Antibody Fv substitutions against an HU family DNA-binding protein

The target is an HU family DNA-binding protein from Balneolaceae: MNTDDLVDRLTENWDLSREECREMLDTIVQNMCDNLAQGNDFTIPELGTFGTHTREKHKSYNPHYEKYLMLPPKRVVDFDAAKNLEDYLKYLGIEDES

The starting Fv, numbered sequentially along its heavy (H:) and light (L:) chains, is: VH: QVQLVQSGAEVKKPGSSVKVSCKASGGSLAFSRISWVRQAPGQGLEWMGWIIPMLGKTNYAQKFQGRVIITADESSNTAYMELNSLKSEDTAVYYCAKVTVTPEYEGGRRRRRMGMIWGQGTMVTVSS VL: DIVLTQTPLSLPVSLGDQASISCRSSQSLVNSDGKTYLHWYLQKPGQSPKLLIYKVSNRASGVPDRFSGSGSGTDFTLKISRVEAEDLGVYFCSQIGDDKIWTFGAGTKLELK

Predicted structure:
Amino acid sequence: MNTDDLVDRLTENWDLSREECREMLDTIVQNMCDNLAQGNDFTIPELGTFGTHTREKHKSYNPHYEKYLMLPPKRVVDFDAAKNLEDYLKYLGIEDES
Amino acid sequence: QVQLVQSGAEVKKPGSSVKVSCKASGGSLAFSRISWVRQAPGQGLEWMGWIIPMLGKTNYAQKFQGRVIITADESSNTAYMELNSLKSEDTAVYYCAKVTVTPEYEGGRRRRRMGMIWGQGTMVTVSS
Amino acid sequence: DIVLTQTPLSLPVSLGDQASISCRSSQSLVNSDGKTYLHWYLQKPGQSPKLLIYKVSNRASGVPDRFSGSGSGTDFTLKISRVEAEDLGVYFCSQIGDDKIWTFGAGTKLELK
Repeated sequence: MNTDDLVDRLTENWDLSREECREMLDTIVQNMCDNLAQGNDFTIPELGTFGTHTREKHKSYNPHYEKYLMLPPKRVVDFDAAKNLEDYLKYLGIEDES
Repeated sequence: QVQLVQSGAEVKKPGSSVKVSCKASGGSLAFSRISWVRQAPGQGLEWMGWIIPMLGKTNYAQKFQGRVIITADESSNTAYMELNSLKSEDTAVYYCAKVTVTPEYEGGRRRRRMGMIWGQGTMVTVSS
Repeated sequence: DIVLTQTPLSLPVSLGDQASISCRSSQSLVNSDGKTYLHWYLQKPGQSPKLLIYKVSNRASGVPDRFSGSGSGTDFTLKISRVEAEDLGVYFCSQIGDDKIWTFGAGTKLELK
């Protein structure tokens, strides 16, 4: 499913034009990105919570330079699935198939 | 199958406020667009506004801007419409409504068919 | 703002008649996505409205095939091929589009002669 397919589904579920639904989707994505950039979590009900953590600076061997380089700290995105999504996936029949 | 059940009839005095509830069962309101529409006795339908609870996004008809507040509580699966500074012309039946989408097979093809669910209506009478 | 004008405002019929109701808009209802969000509803006395036809010509779930919708641009028509007693009531057209405003016509009362 791509962005265009998602927008089509929104027009059906909301009975709003495609342009309006795309604008709302763009707003969701922008707000999500902005919150993550500020170190805030972003929760989508029934799906889960996006957050960040900082991976500290550390040494890593670089084969090109044949030496260890100090890699800078960076913010890494995390995702924690909502409980009801985990339960939904857990109780699908895929684990019961032989 | 989603159902919308509204709070009971109310009698209010001019200048007061009313808050009508719209509770969903059989489905979550979180991703829905919930609309509020009223109908004065013997009159047509008049749109007041809508909310998309997941976004906290509201859109109000200009006539009601500044007097109407539409909210939702996802934990109770309930939408609310509050109308302030009531006047006698606000006497009406107030409805909540939402679009539904039903997958169906028609002529061997899968298609998605629009439906709509309305609450039963809440009579609000404004009199001195 | 878009205005929807329904004609006639009252339509007396006998059971078994064909009925035709018009909805005309003050401007084109073709939205930026090329679609027309023109819908038809029936409201029976003491009941909430019920969706009959969506996006001009599509029947909602459970709606009999004696109901059909047609039109484009500014002119739209709802037809009932054979009126039954359960079809009596008030019919509304509505639109919602790029402006996000849900607009209703004034209604057409379908009643027995």

All structures and binding outcomes here are computed predictions, not measurements.

1. The substitution under evaluation is H:F31M, and the design is predicted to bind about as tightly as the starting Fv, our baseline. This CDR-H1 residue hydrogen-bonds to target W14 through its backbone, so the bond survives a new side chain. Methionine adds packing against target I44, and H:M54 reaches target F42, without evident benefit. The baseline stays.

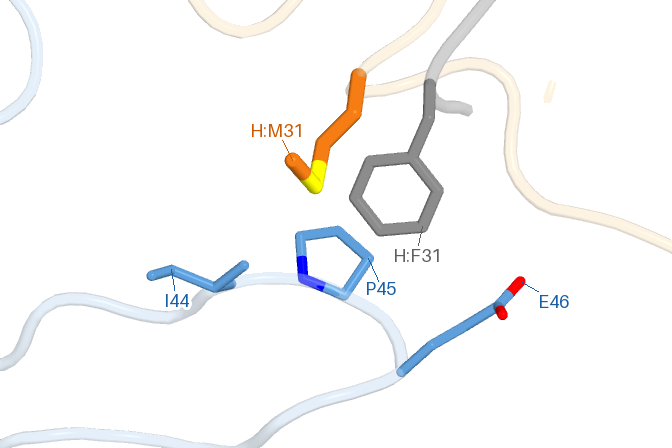
H:F31M beside target I44, P45 and E46, with the old side chain gray, the new one orange and target residues blue. In every panel, a dashed line is a polar contact in that particular model; the text goes by what most predictions agree on, which may be fewer bonds.

2. As a result of H:R33I+H:I52F+H:L55M, predicted affinity holds, and the baseline is unchanged. H:I33 gives up arginine's hydrogen bonds to the backbone of target W14 and D15 but reaches target M24. H:F52 adds target I28, H:M55 trades target M24 for T27, and H:K57 forms a salt bridge with target E20. The new contacts may offset the lost bonds.

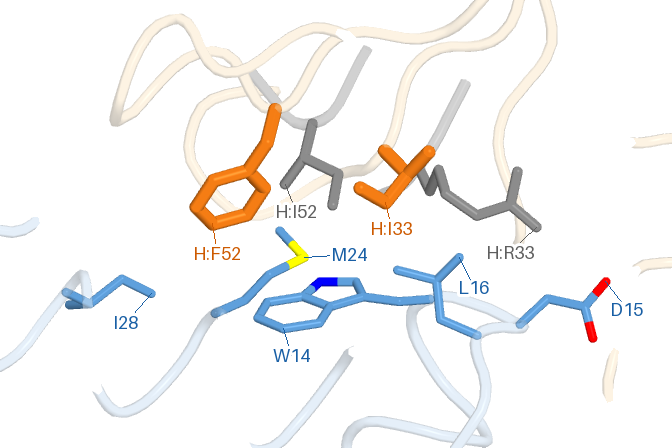
H:R33I and H:I52F with target W14, D15, L16, M24 and I28.

3. The short version for H:V99N+H:V101Y+L:D98H: likely worse binding. In the baseline, the two CDR-H3 valines rest against target E12, N13 and D15, and L:D98 hydrogen-bonds to target S17. The variant cannot be placed reliably, so its contacts offer no explanation and no single substitution takes the blame. All three are dropped.

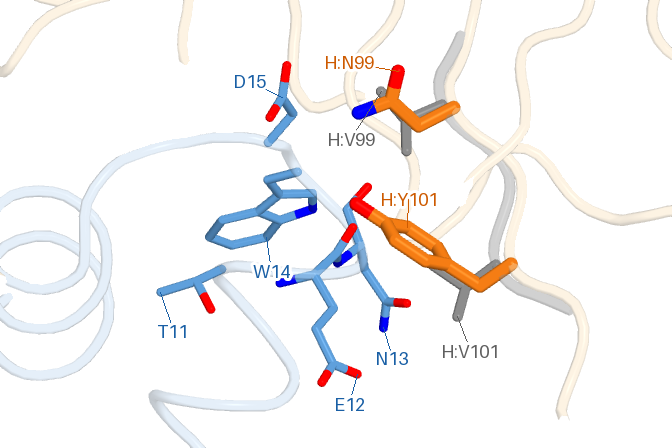
H:V101Y and H:V99N overlaid on the baseline pose, near target E12, N13 and D15.

4. L:Y37L is predicted to be neutral for binding. The CDR-L1 tyrosine lies along the target loop at D15, L16 and S17, and leucine keeps the first two contacts. Hydrogen bonds from L:S32 to target E19 and from L:D98 to target S17 also disappear, which suggests they contribute little. The baseline keeps its tyrosine.

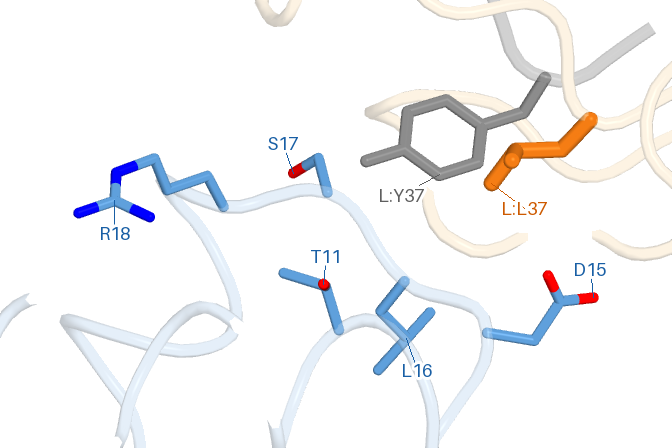
L:Y37L beside target D15, L16 and S17.

5. Once L:D98G is made, the modelled interaction is strengthened. The CDR-L3 aspartate hydrogen-bonds to target S17 but puts a negative charge near target E19. Glycine loses that bond and only grazes target E20. Relief from repulsion plausibly outweighs the bond, though backbone flexibility may also help. This design becomes the baseline.

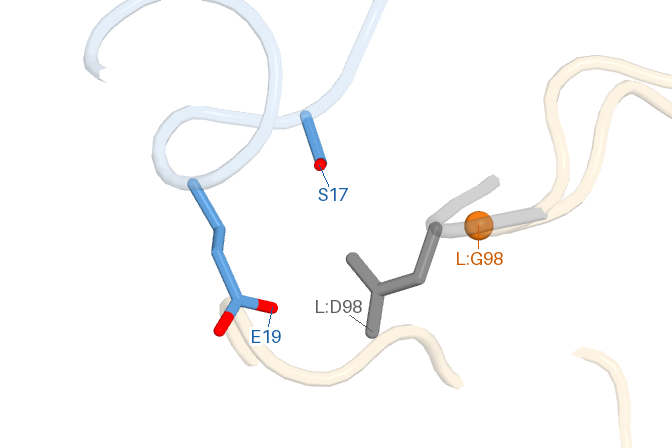
L:D98G with target S17 and E19.

6. With H:R33S+H:R112N+L:I96M, the design is predicted to bind far more loosely than the baseline. Before the change, H:R33 bonds to the backbone of target W14, H:R112 forms a salt bridge with target E12, and L:I96 touches target L16. No dependable pose emerges afterward. The short serine and asparagine probably cannot replace the arginines' reach, but the effects are inseparable. The set is discarded.

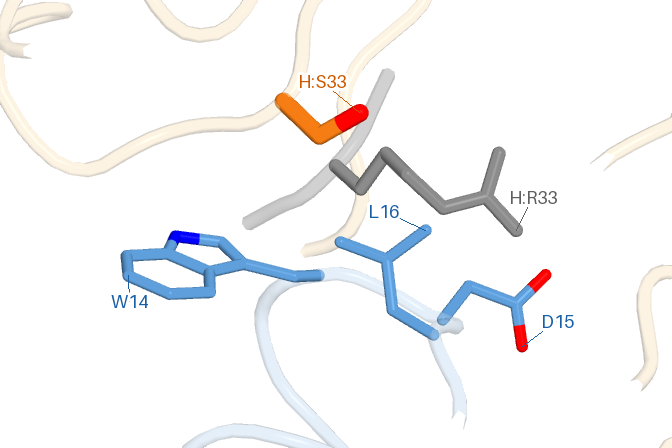
H:R33S with target W14, D15 and L16.

7. As a result of H:L55A+L:K100R, predicted affinity increases greatly. In CDR-H2, alanine lets go of target M24, keeps I28 and gains a backbone hydrogen bond to target N31. H:F31 and H:M54 now also meet target I28, and H:M54 meets target F42, as though the smaller residue lets the loops settle closer. In CDR-L3, arginine moves the salt bridge from target E20 to E23 while lying against E20 and M24. Either substitution may drive the gain, and both enter the baseline.

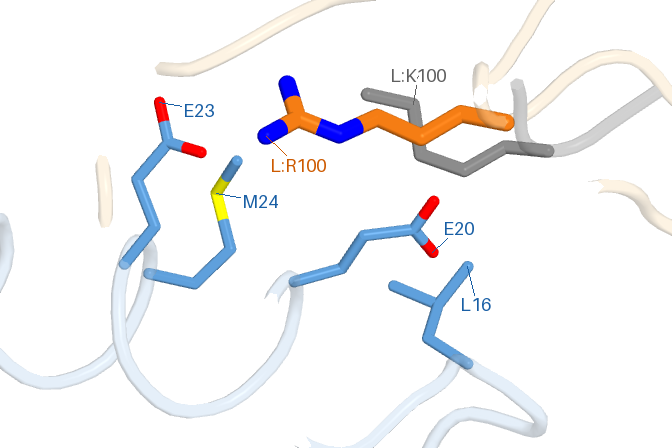
L:K100R with target L16, E20, E23 and M24.

8. The short version for H:T100S: likely no change in binding. Neither threonine nor serine at this CDR-H3 position makes lasting contact with the target. L:R100 picks up a salt bridge to target E20 without apparent gain, and the baseline stands.

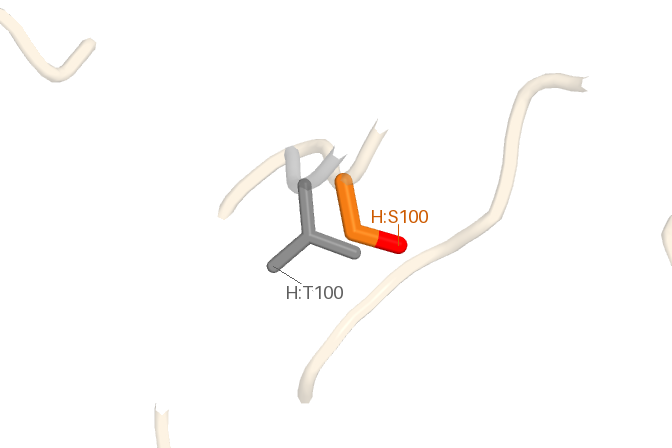
H:T100S, with no target residue close enough to draw.

9. H:A30W+L:Y37N+L:L38F is predicted to be favorable for binding. Tryptophan offers target P45 a broader nonpolar face than alanine does. L:N37 loses tyrosine's hydrogen bond to the backbone of target L16 and only skims that loop, while position L:38 has no steady contact before or after. H:F31 shifts from target I28 to P45, H:M54 shifts from target F42 to W14, and H:W50 gains target M24. This repacking may explain the result, though no substitution is isolated. All three join the baseline.

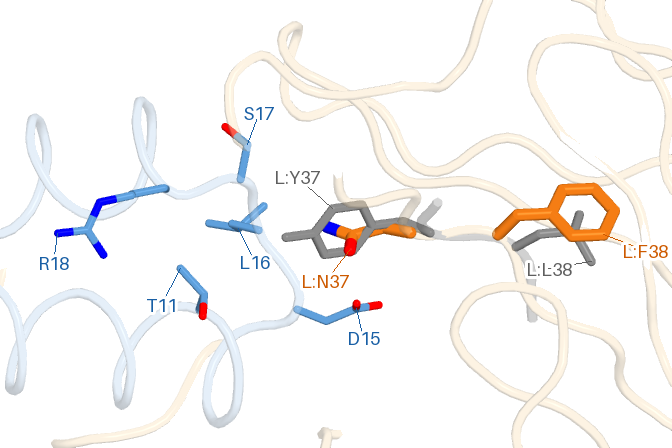
L:Y37N and L:L38F near target D15, L16 and S17.

10. Once H:W30T+H:A55D+L:D99R is made, the modelled interaction is severely undermined. The baseline residues contact target P45, I28 with N31, and E20, respectively, but the variant has no trustworthy pose. Removing the ring from P45 and placing a charge beside nonpolar I28 are both plausible costs. None of the three is kept.

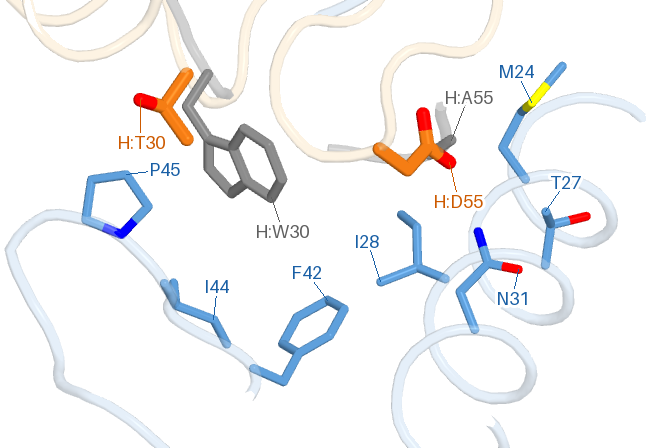
H:A55D and H:W30T overlaid on the baseline pose, near target I28, N31 and P45.

11. The pair under evaluation is H:I52L+L:N37D, and the design is a looser predicted binder than the baseline. Leucine keeps isoleucine's contacts with target W14 and M24, although H:M54 loses W14. Aspartate replaces a neutral amide with a negative charge close to target D15. Repulsion is a reasonable suspect, alongside the altered packing, and the baseline is retained.

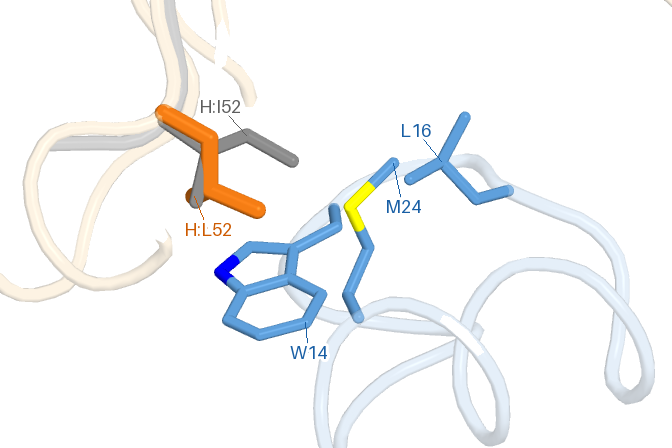
H:I52L with target W14, L16 and M24.

12. As a result of H:F31V+H:M114Q, predicted affinity decreases. Valine preserves the backbone bond to target W14 but loses the ring's packing against target I44 and P45, and H:M54 again leaves W14. Glutamine replaces methionine's packing on target D15 with a hydrogen bond, which apparently does not repay the lost contact. The pair is dropped.

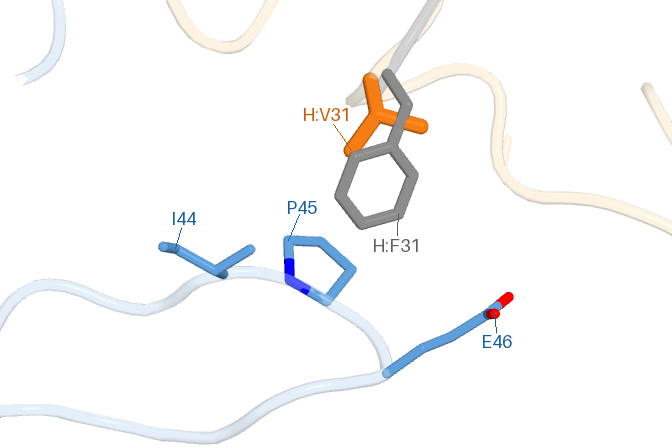
H:F31V with target I44, P45 and E46.

13. The short version for L:D33G: likely no change in binding. Glycine abandons the aspartate's contact with target R18, while L:N37 settles against target D15. The R18 contact therefore seems dispensable. The baseline stays as it is.

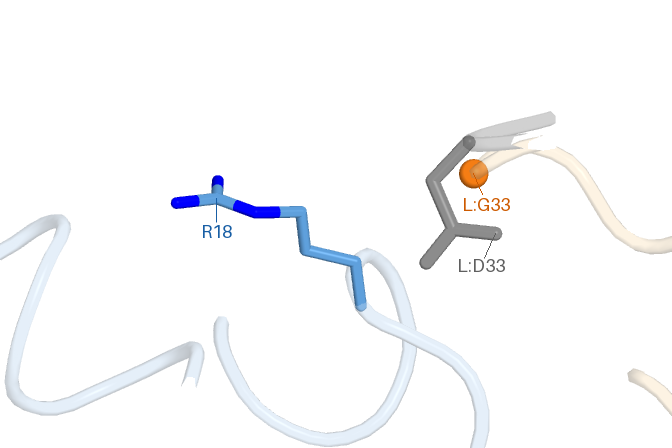
L:D33G beside target R18.

14. H:R33Y is predicted to be strongly unfavorable for binding, and it is not kept. Arginine bonds to the backbone of target W14 and lies against W14 and L16, whereas the tyrosine variant finds no reliable placement. Here the loss belongs to one substitution. Since isoleucine is tolerated among the changes of design 2, the missing bond may be only part of the cause, and the rigid ring may fit poorly.

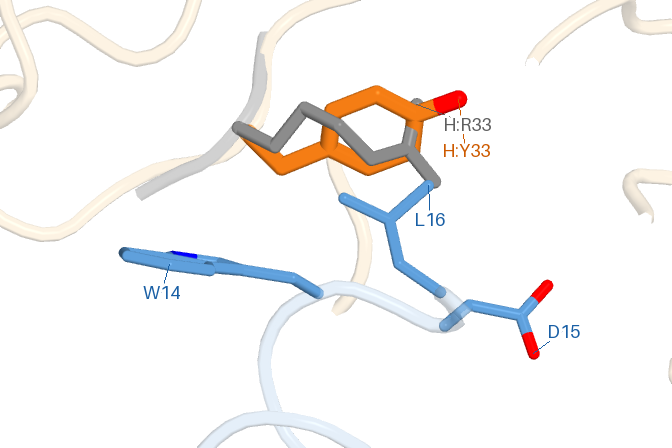
H:R33Y with target W14, D15 and L16.

15. Once H:F31M+H:A55P+L:G98R is made, the modelled interaction is greatly weakened, so the baseline stands. Methionine loses target I44 and P45, and H:M54 loses target W14. Proline keeps alanine's contacts and adds target T27, while arginine, like glycine, merely brushes target E20. These changes do not fully explain so large a drop. H:F31M is neutral in design 1, but there the phenylalanine has no I44 or P45 contact to lose.

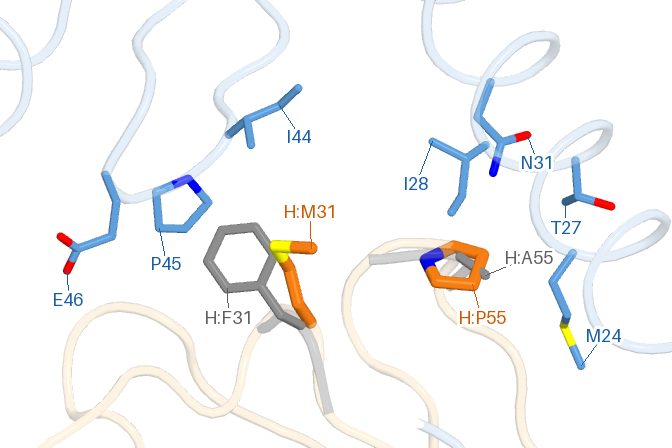
H:A55P and H:F31M with target T27, I28, N31, I44 and P45.

16. With H:W30L+H:A55L, the design is predicted to bind far more loosely than the baseline. H:L30 still touches target P45, and H:L55 regains target M24 but forfeits the backbone bond to target N31. H:F31 loses target P45, and H:M54 loses target W14. Read with design 7, this suggests that leucine at H:55 holds the loop away, although the smaller residue at H:30 may share the blame. Neither is kept.

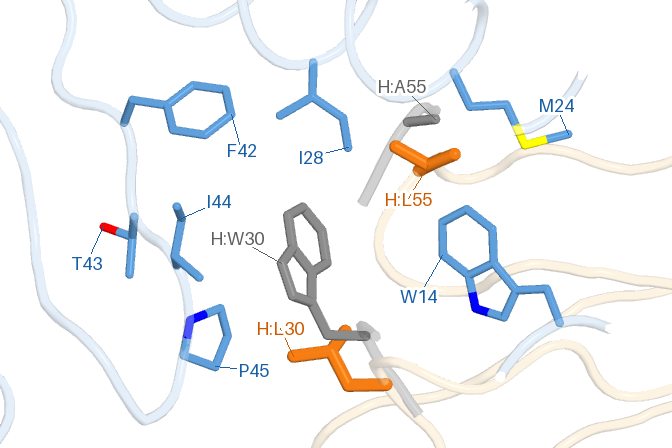
H:A55L and H:W30L with target W14, M24, I28 and P45.

17. As a result of H:S28F, predicted affinity holds. Serine scarcely reaches target P45, whereas phenylalanine lies against P45 and E46. Framework residue H:E74 loses its own P45 contact, so one contact may simply replace another. The baseline is unchanged.

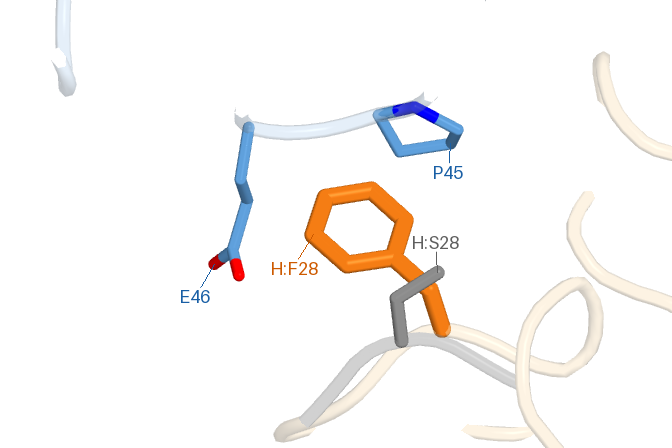
H:S28F with target P45 and E46.

The best overall is design 9, carrying H:A30W+H:L55A+L:Y37N+L:L38F+L:D98G+L:K100R. It is predicted to bind far better than the starting Fv, with moderate confidence in the modelled interface.

Its sequence is: VH: QVQLVQSGAEVKKPGSSVKVSCKASGGSLWFSRISWVRQAPGQGLEWMGWIIPMAGKTNYAQKFQGRVIITADESSNTAYMELNSLKSEDTAVYYCAKVTVTPEYEGGRRRRRMGMIWGQGTMVTVSS VL: DIVLTQTPLSLPVSLGDQASISCRSSQSLVNSDGKTNFHWYLQKPGQSPKLLIYKVSNRASGVPDRFSGSGSGTDFTLKISRVEAEDLGVYFCSQIGGDRIWTFGAGTKLELK

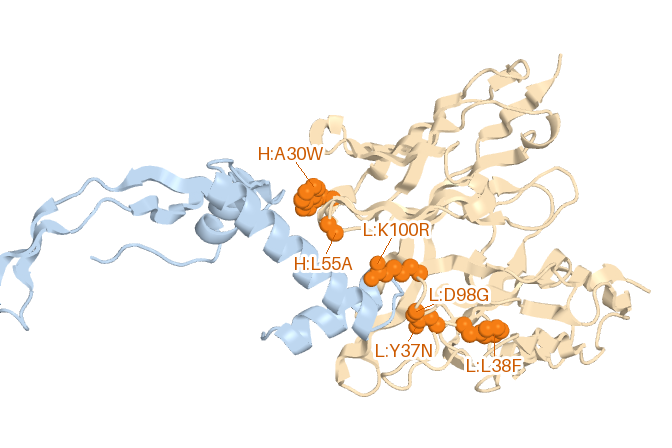
The final complex, with the target pale blue, the binder pale orange and side chains that differ from the start as orange spheres.

The predictions favor a heavy chain that covers the target's nonpolar residues: aromatic rings at H:30 and H:31 against target P45 and I44, and hydrophobic H:W50, H:I52 and H:M54 across target W14, M24 and I28. They favor a small, uncharged residue at H:55, whose backbone bonds to target N31, and arginine at H:33 against the backbone of target W14. H:R112 at target E12 and L:H39 at target D15 also belong to the final interface, though neither is tested alone.

In the light chain, the predictions favor respecting the target's acidic surface, with arginine at L:100 toward target E20 and E23, glycine in place of aspartate at L:98, and a neutral residue at L:37. The clearest thing to avoid is tyrosine at H:33. Combined substitutions also argue, less directly, against an acid at L:37, against leucine, proline or aspartate at H:55, and against shrinking the rings at H:30 and H:31 once they cover target P45.